Scientist: The target is SCY1-like protein 2 from Arachnida.

Target sequence: MEPAVHALQYLDVIQMKDSTHKSHFYHSLQGTLFSIPKKLWFQHVLPSLKTELQSPEVLAAALQPLLFMIEESTVEEYQNEILPVFRTVFSMPKSVQATVTLLENLDIIMKKTPKSDIKADVLPMLYSAFESTTPQIQCAALQAVTQISDILEEQAVRKMVLPRTKQVFDNNSGVKASNKFHYLRE

Starting binder: MSPKERREAQIARKQKRLRKLAGLLIKKAVKIAKGQATPDDIAKAPDYYMEMLEIVDEIDELRAQN

Computed backbone of the complex, before any changes:
């Protein structure tokens, strides 16, 4: 059976599958999307993913095929077809894995997303990630900023980069022992 | 070029340097956070941070000259 046909048939009954089977399917779907015409991405795949993106248990896995479609779509295709579905993700509770996945793909998201959506949804997520106490999210947030450092605004450097890097240094005994930071703590 | 335009040009150059240093600093900070920093990384990261703070102060001074 053609892999594309099998994938589309599976999507038709996806709501009958448990979270483990859904997650395995979503990880494999990325490779199969090459074989599915983009028209069917927007008319079949995305509508099926929309309901799944509302489930915290499968969100991290469902983001994989979604982010692949974003990367392989033009800016116009993304903004018209994918972005309305993708917007809902930013307001949802997200697992550590889902948050890390979004941060690891921030460069693609920033390149194609309208400035109003970046300001309203994307930047608040990034700022919240900098305040996280979870090491995987902290690391992913720092790494995400390296991907967009060329376009960093002065206020992002003042409010986000400098405080977070200071905290990283203060948490490291080798750097923490340096007298160079002493006057700034006051 | 007017004095105001000269100050704005100076600020723009400092903002460009600040972005470049931010990129370098963040790369070092990631290595430090992961426990993968070399002794050279640990030595250089504070220097980048301090230079950036100096640039921020210089921008504030230029803006205060109104």
């Amino acid at each position: 059976m053609e892999p594309a046909v099998h994938a589309l048939q599976y999507l038709d009954v996806i709501q009958m599958k448990d979270s483990t089977h859904k997650s395995h399917f979503y990880h494999s779907l990325q490779g199969t999307l090459f074989s599915i015409p983009k028209k069917l991405w927007f008319q079949h795949v995305l509508p099926s993913l929309k309901t799944e993106l509302q489930s915290p248990e499968v969100l991290a896995a469902a983001l994989q095929p979604l982010l692949f479609m974003i990367e392989e779509s033009t800016v116009e295709e993304y903004q018209n077809e994918i972005l309305p579905v993708f917007r809902t993700v930013f307001s949802m509770p997200k697992s550590v894995q889902a948050t890390v996945t979004l941060l690891e793909n921030l460069d693609i998201i920033m390149k194609k997303t309208p400035k109003s959506d970046i300001k309203a949804d994307v930047l608040p997520m990034l700022y919240s990630a900098f305040e996280s106490t979870t090491p995987q999210i902290q690391c992913a947030a720092l790494q995400a900023v390296t991907q967009i450092s060329d376009i960093l605004e002065e206020q992002a450097v003042r409010k986000m980069v400098l405080p977070r890097t200071k905290q990283v240094f203060d948490n490291n005994s080798g750097v923490k022992a340096s007298n160079k930071f002493h006057y700034l703590r006051e | 070029m007017s004095p105001k335009e000269r100050r704005e040009a100076q600020i723009a150059r400092k903002q460009k340097r600040l972005r470049k240093l931010a990129g370098l600093l963040i790369k070092k900070a990631v290595k430090i956070a992961k426990g993968q920093a070399t002794p050279d990384d640990i030595a250089k990261a504070p220097d980048y941070y301090m230079e950036m703070l100096e640039i921020v102060d210089e921008i504030d001074e230029l803006r205060a000259q109104n």

All structures and outcomes here are computed rather than measured, so real binding may differ.

The first design swaps M to K at position 50, in the binder's second helix, where methionine rests on the target's K180 and L184. Is predicted binding worse?

Colleague: No, it is equivalent, so the starting binder remains the current lead. Lysine finds no lasting partner, which suggests methionine's contacts add little.

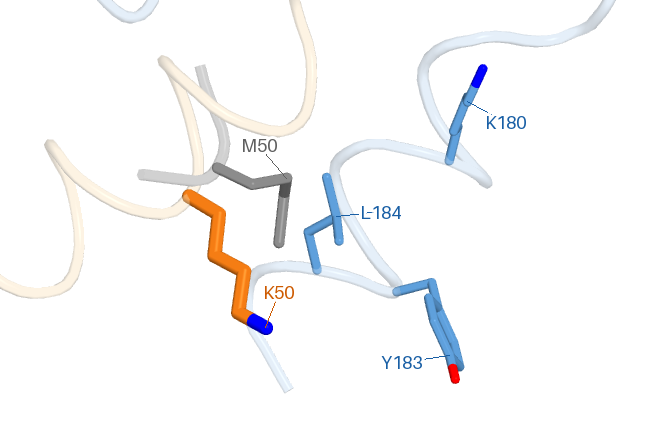
M to K at position 50 near target K180 and L184, with the old side chain gray, the new one orange and target residues blue. Only one of the repeated predictions is pictured each time, with dashes for its possible hydrogen bonds; some don't hold up in repeat predictions, and the text doesn't count them.

Scientist: Next come A to I at position 22 and A to M at position 33, in the first helix. A22 grazes target L152, V157 and V161, and A33 grazes V168. Does this design bind more tightly in the model?

Colleague: Yes, more tightly, and it becomes the current lead. I22 meets target S149, while M33 reaches Q138, C139 and V168. Larger hydrophobic side chains probably fill space the alanines leave empty, though neither swap can take the credit alone.

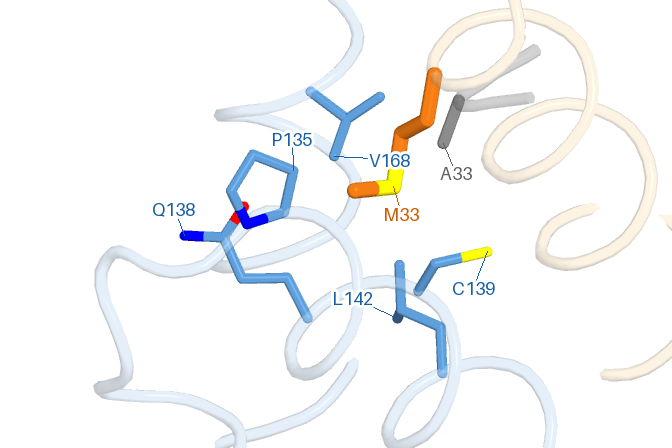
A to M at position 33, with target Q138, C139 and V168.

Scientist: What about Y to L at position 49, where tyrosine lies against target L162, K166 and L184? Is the binder predicted to attach better?

Colleague: No, it attaches far less well, so Y49 stays. Leucine touches K166 and F181 but loses L162 and L184, and the binder's P46 also parts from F181. The broad aromatic ring seems to span this patch as leucine cannot.

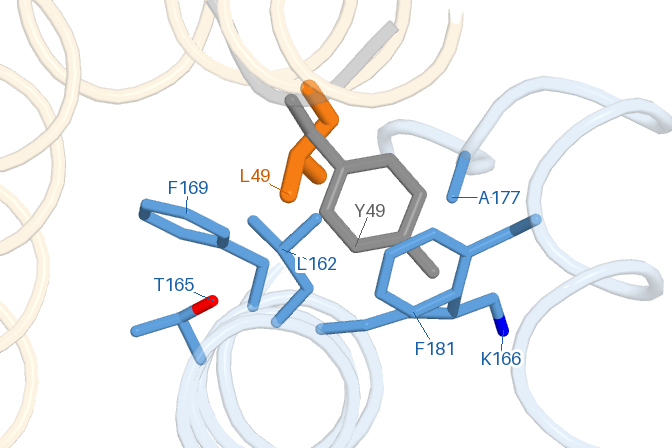
Y to L at position 49 near target L162, K166 and F181, with the old binder overlaid on the new pose.

Scientist: Take I to A at position 26, where isoleucine contacts target L142, V145 and T146. Does that weaken the modelled interaction?

Colleague: No, the interaction tightens, making this the current lead. Alanine keeps only V145, but the binder's R19 gains hydrogen bonds at target S149 and D150, and I22 reaches V157. Removing bulk may let the first helix settle more comfortably.

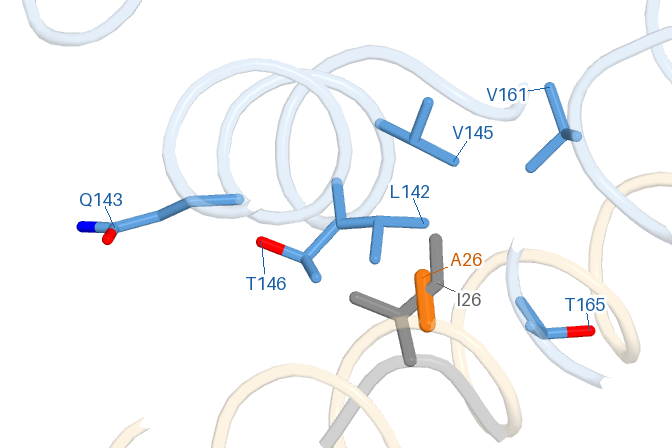
I to A at position 26, with target L142, V145 and T146.

Scientist: That R19 rests on the loop residues S149 and D150 and hydrogen-bonds to their backbone. Is R to Q at position 19 expected to increase affinity?

Colleague: No, no change is expected, and R19 stays. Glutamine keeps those contacts and adds a hydrogen bond to the backbone of target L152. The loop apparently accepts a neutral donor as readily as a charged one.

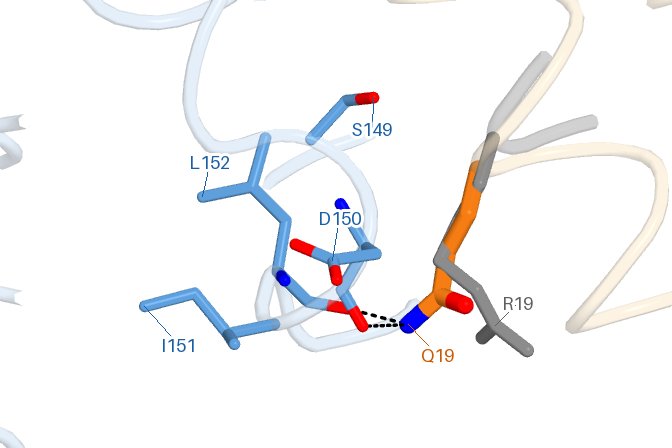
R to Q at position 19, with target S149, D150 and L152.

Scientist: Now I to T at position 59, with R to I at position 63. I59 leans on target E154, and R63 forms a salt bridge with it while sitting near the similarly charged R158. How does this design rank in predicted binding?

Colleague: Below the current lead, so both swaps are dropped. T59 only brushes R158, I63 has no stable contact, and the binder's Q15 loses its hydrogen bond to E154. Losing E154's partners probably outweighs any relief from repulsion.

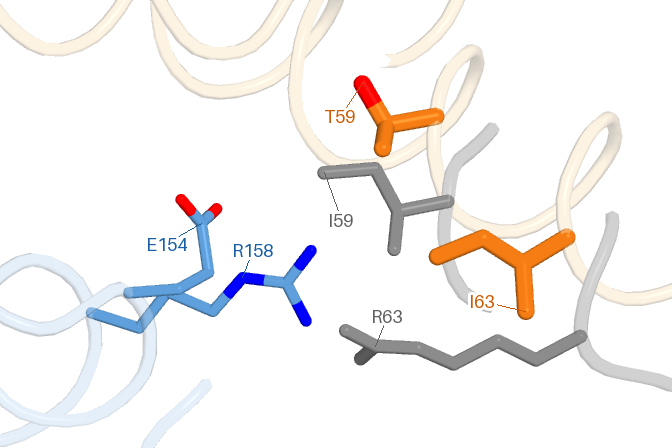
I to T at position 59 and R to I at position 63, with target E154 and R158.

Scientist: The binder's M33 touches target Q138, C139 and V168. Is M to W at position 33 predicted to bind worse?

Colleague: No, it is equivalent, and methionine stays. Tryptophan adds P135 and L142, but the binder's K34 loses C139, among other small losses. There seems to be room for a ring, with no net reward.

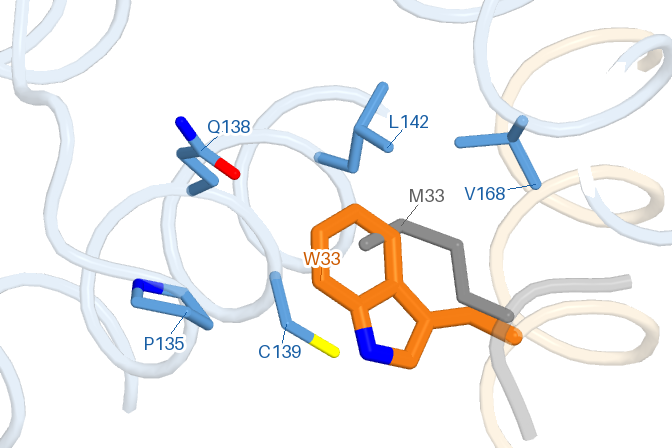
M to W at position 33, with target P135, Q138, C139, L142 and V168.

Scientist: Consider A to L at position 29, where alanine sits against target T165, V168 and F169. Is tighter binding predicted?

Colleague: Yes, tighter, and this is now the current lead. Leucine keeps T165 and F169 and trades V168 for L142, which the binder's M33 now touches too. It plausibly fills a hydrophobic gap between two target helices.

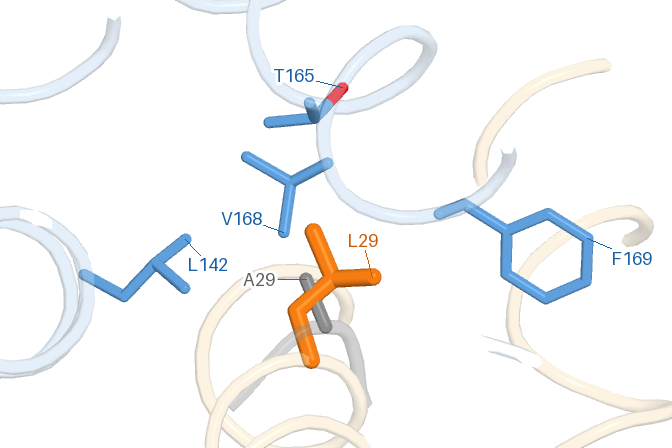
A to L at position 29, with target L142, T165, V168 and F169.

Scientist: The binder's L53 scarcely reaches target L162. After L to D at position 53, is attachment expected to improve?

Colleague: No, it is about as before, so leucine stays. Aspartate forms a salt bridge with target K166, and the binder's Y49 gains hydrogen bonds to T165, but L25, I32 and P46 each lose a contact. Those losses, or the cost of taking charges out of water, may cancel the gain.

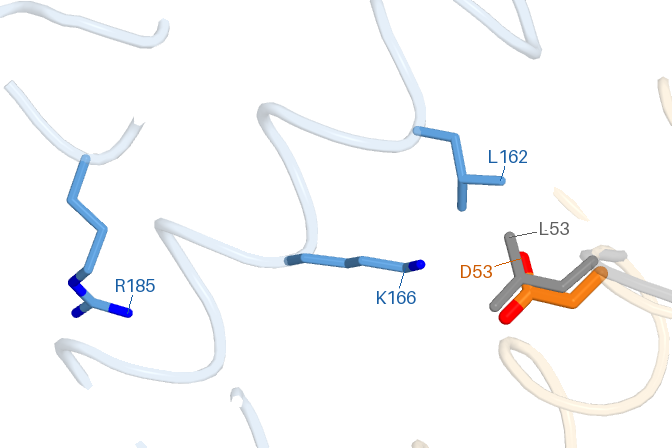
L to D at position 53, with target L162 and K166.

Scientist: Another design pairs G to H at position 23 with M to Y at position 52. G23 lightly touches target T146 and S149, and M52 rests on L162. Do these swaps weaken the predicted interaction?

Colleague: No, it is essentially unaffected, and neither is kept. H23 hydrogen-bonds to the backbone of T146, and Y52 adds V157. Meanwhile the binder's R19 loses its hydrogen bond to D150 and I22 leaves L162, so this looks like an even trade.

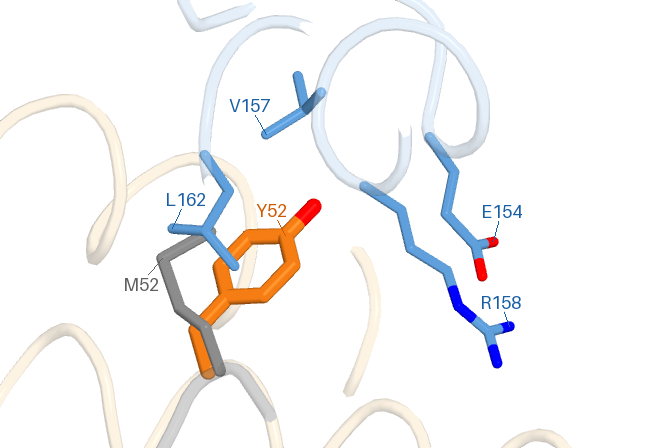
M to Y at position 52, with target V157 and L162.

Scientist: In the current lead, M33 contacts target Q138, C139, L142 and V168. Should M to K at position 33 raise affinity?

Colleague: No change is expected, and M33 remains. Lysine touches only Q138, with which it forms a hydrogen bond. That bond may compensate, or methionine's hydrophobic contacts may matter less than they appear to.

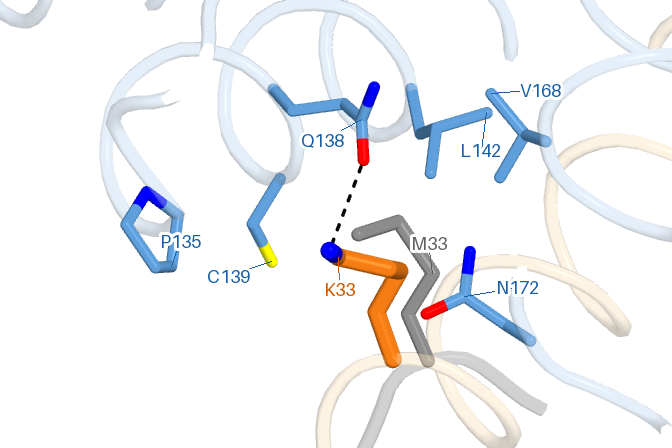
M to K at position 33, with target Q138, C139, L142 and V168.

Scientist: Then I to A at position 22, with M to A at position 52. I22 contacts target S149, V157, V161 and L162, and M52 also touches L162. Where do the predictions place this design?

Colleague: Below the current lead, which stands. A22 retains only V157, while A52 still touches L162. Shrinking both probably leaves this hydrophobic patch underfilled, though their separate effects are unknown.

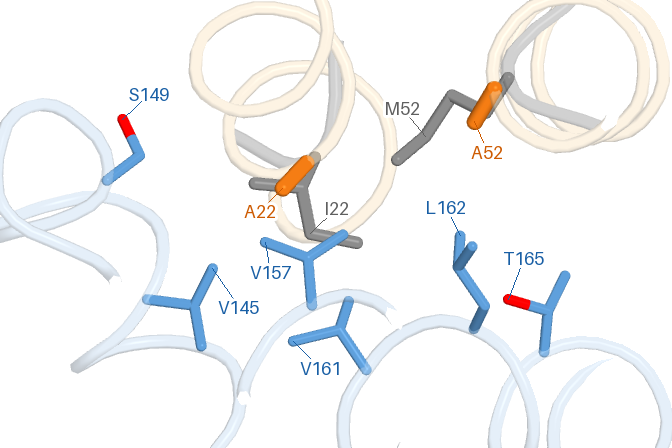
I to A at position 22 and M to A at position 52, with target S149, V157, V161 and L162.

Scientist: The binder's R19 now rests on target D150 and hydrogen-bonds to its backbone. Is R to W at position 19 worse in the model?

Colleague: Yes, it is worse, so arginine stays. Tryptophan spreads over D150, L152, E153, E154 and V157, but the hydrogen bond goes, and the binder's I22 loses V157 and L162. A bulky ring may suit this acidic stretch less than a flexible donor such as arginine or glutamine.

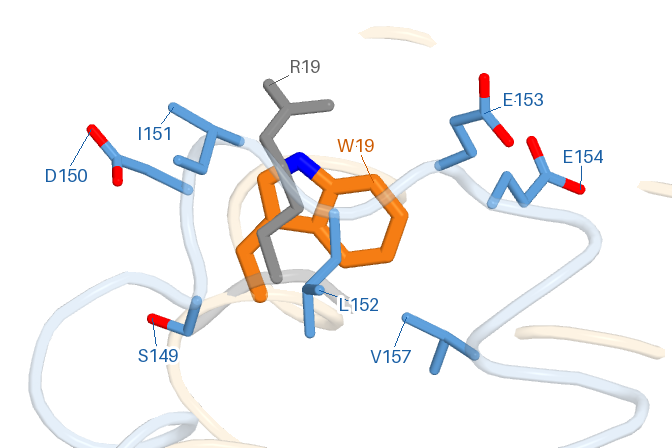
R to W at position 19, with target D150, L152, E153, E154 and V157.

Scientist: What about L to Y at position 29, with M to S at position 33? L29 contacts target L142, T165 and F169, and M33 contacts Q138, C139, L142 and V168. Is the modelled binding tighter?

Colleague: No, it is far weaker, and both swaps are discarded. Y29 keeps T165 and F169, S33 just skims C139, and neither reaches L142. Tyrosine may fit poorly, serine may be too short, or both.

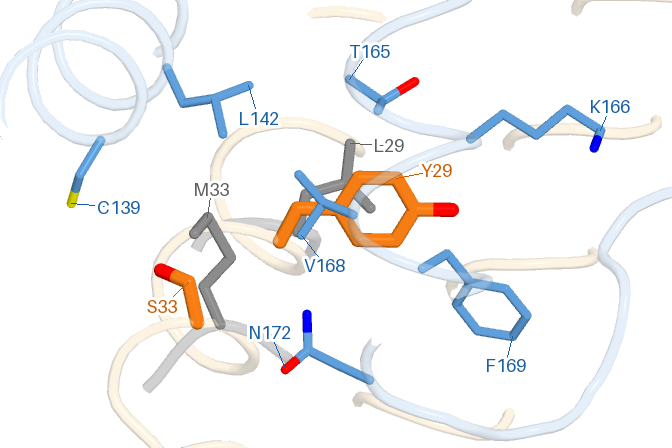
L to Y at position 29 and M to S at position 33, with target C139, L142, T165 and F169.

Scientist: The binder's M50 now lies against target F181 and L184. With M to G at position 50, is better attachment predicted?

Colleague: No, about as before, so methionine stays. Glycine makes no steady contact. As with lysine, this side chain's packing appears dispensable.

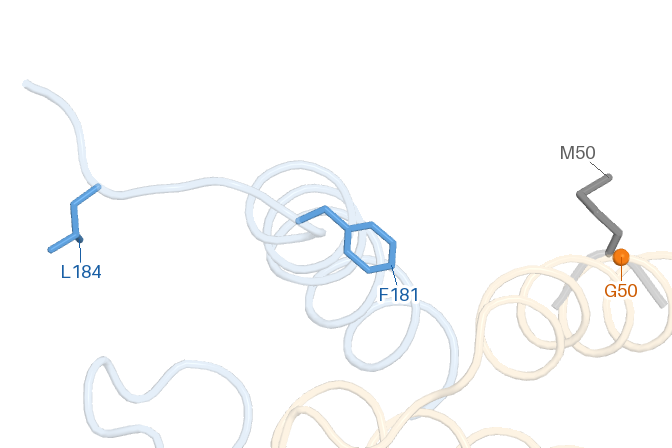
M to G at position 50, with target F181 and L184.

Scientist: Which design is best overall?

Colleague: The one carrying A to I at position 22, I to A at position 26, A to L at position 29 and A to M at position 33. It is predicted to bind far better than the starting binder, with a confidently modelled interface.

Final binder: MSPKERREAQIARKQKRLRKLIGLLAKKLVKIMKGQATPDDIAKAPDYYMEMLEIVDEIDELRAQN

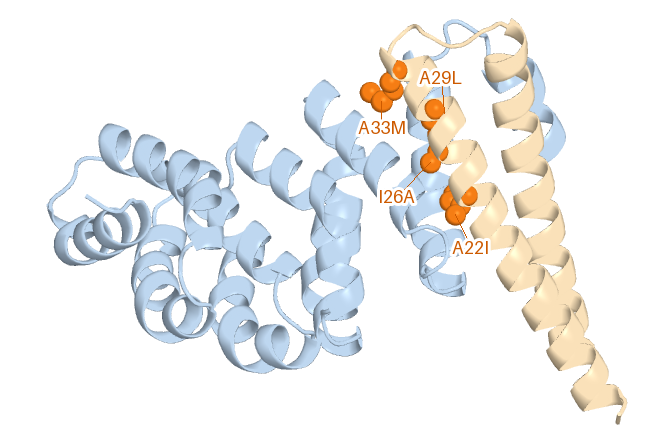
The final complex, with the target pale blue, the binder pale orange and side chains that differ from the start as orange spheres.

Scientist: So what does this target want from a binder?

Colleague: The predictions favor hydrophobic side chains sized to their sites. On the first helix, that means leucine at 29 against target L142, T165 and F169, a small alanine at 26 against V145, and probably isoleucine at 22 against V157, V161 and L162. On the second, they strongly favor tyrosine over leucine at 49, against L162, K166 and F181.

They also favor a flexible hydrogen-bond donor at 19 for the target's D150 loop, and keeping I59 and R63 together beside E154. Position 33 accepts long side chains of varied chemistry, and 50 is tolerant.

They disfavor tryptophan at 19, alanines at both 22 and 52, and tyrosine at 29 combined with serine at 33. Extra contacts alone do not guarantee better predicted binding.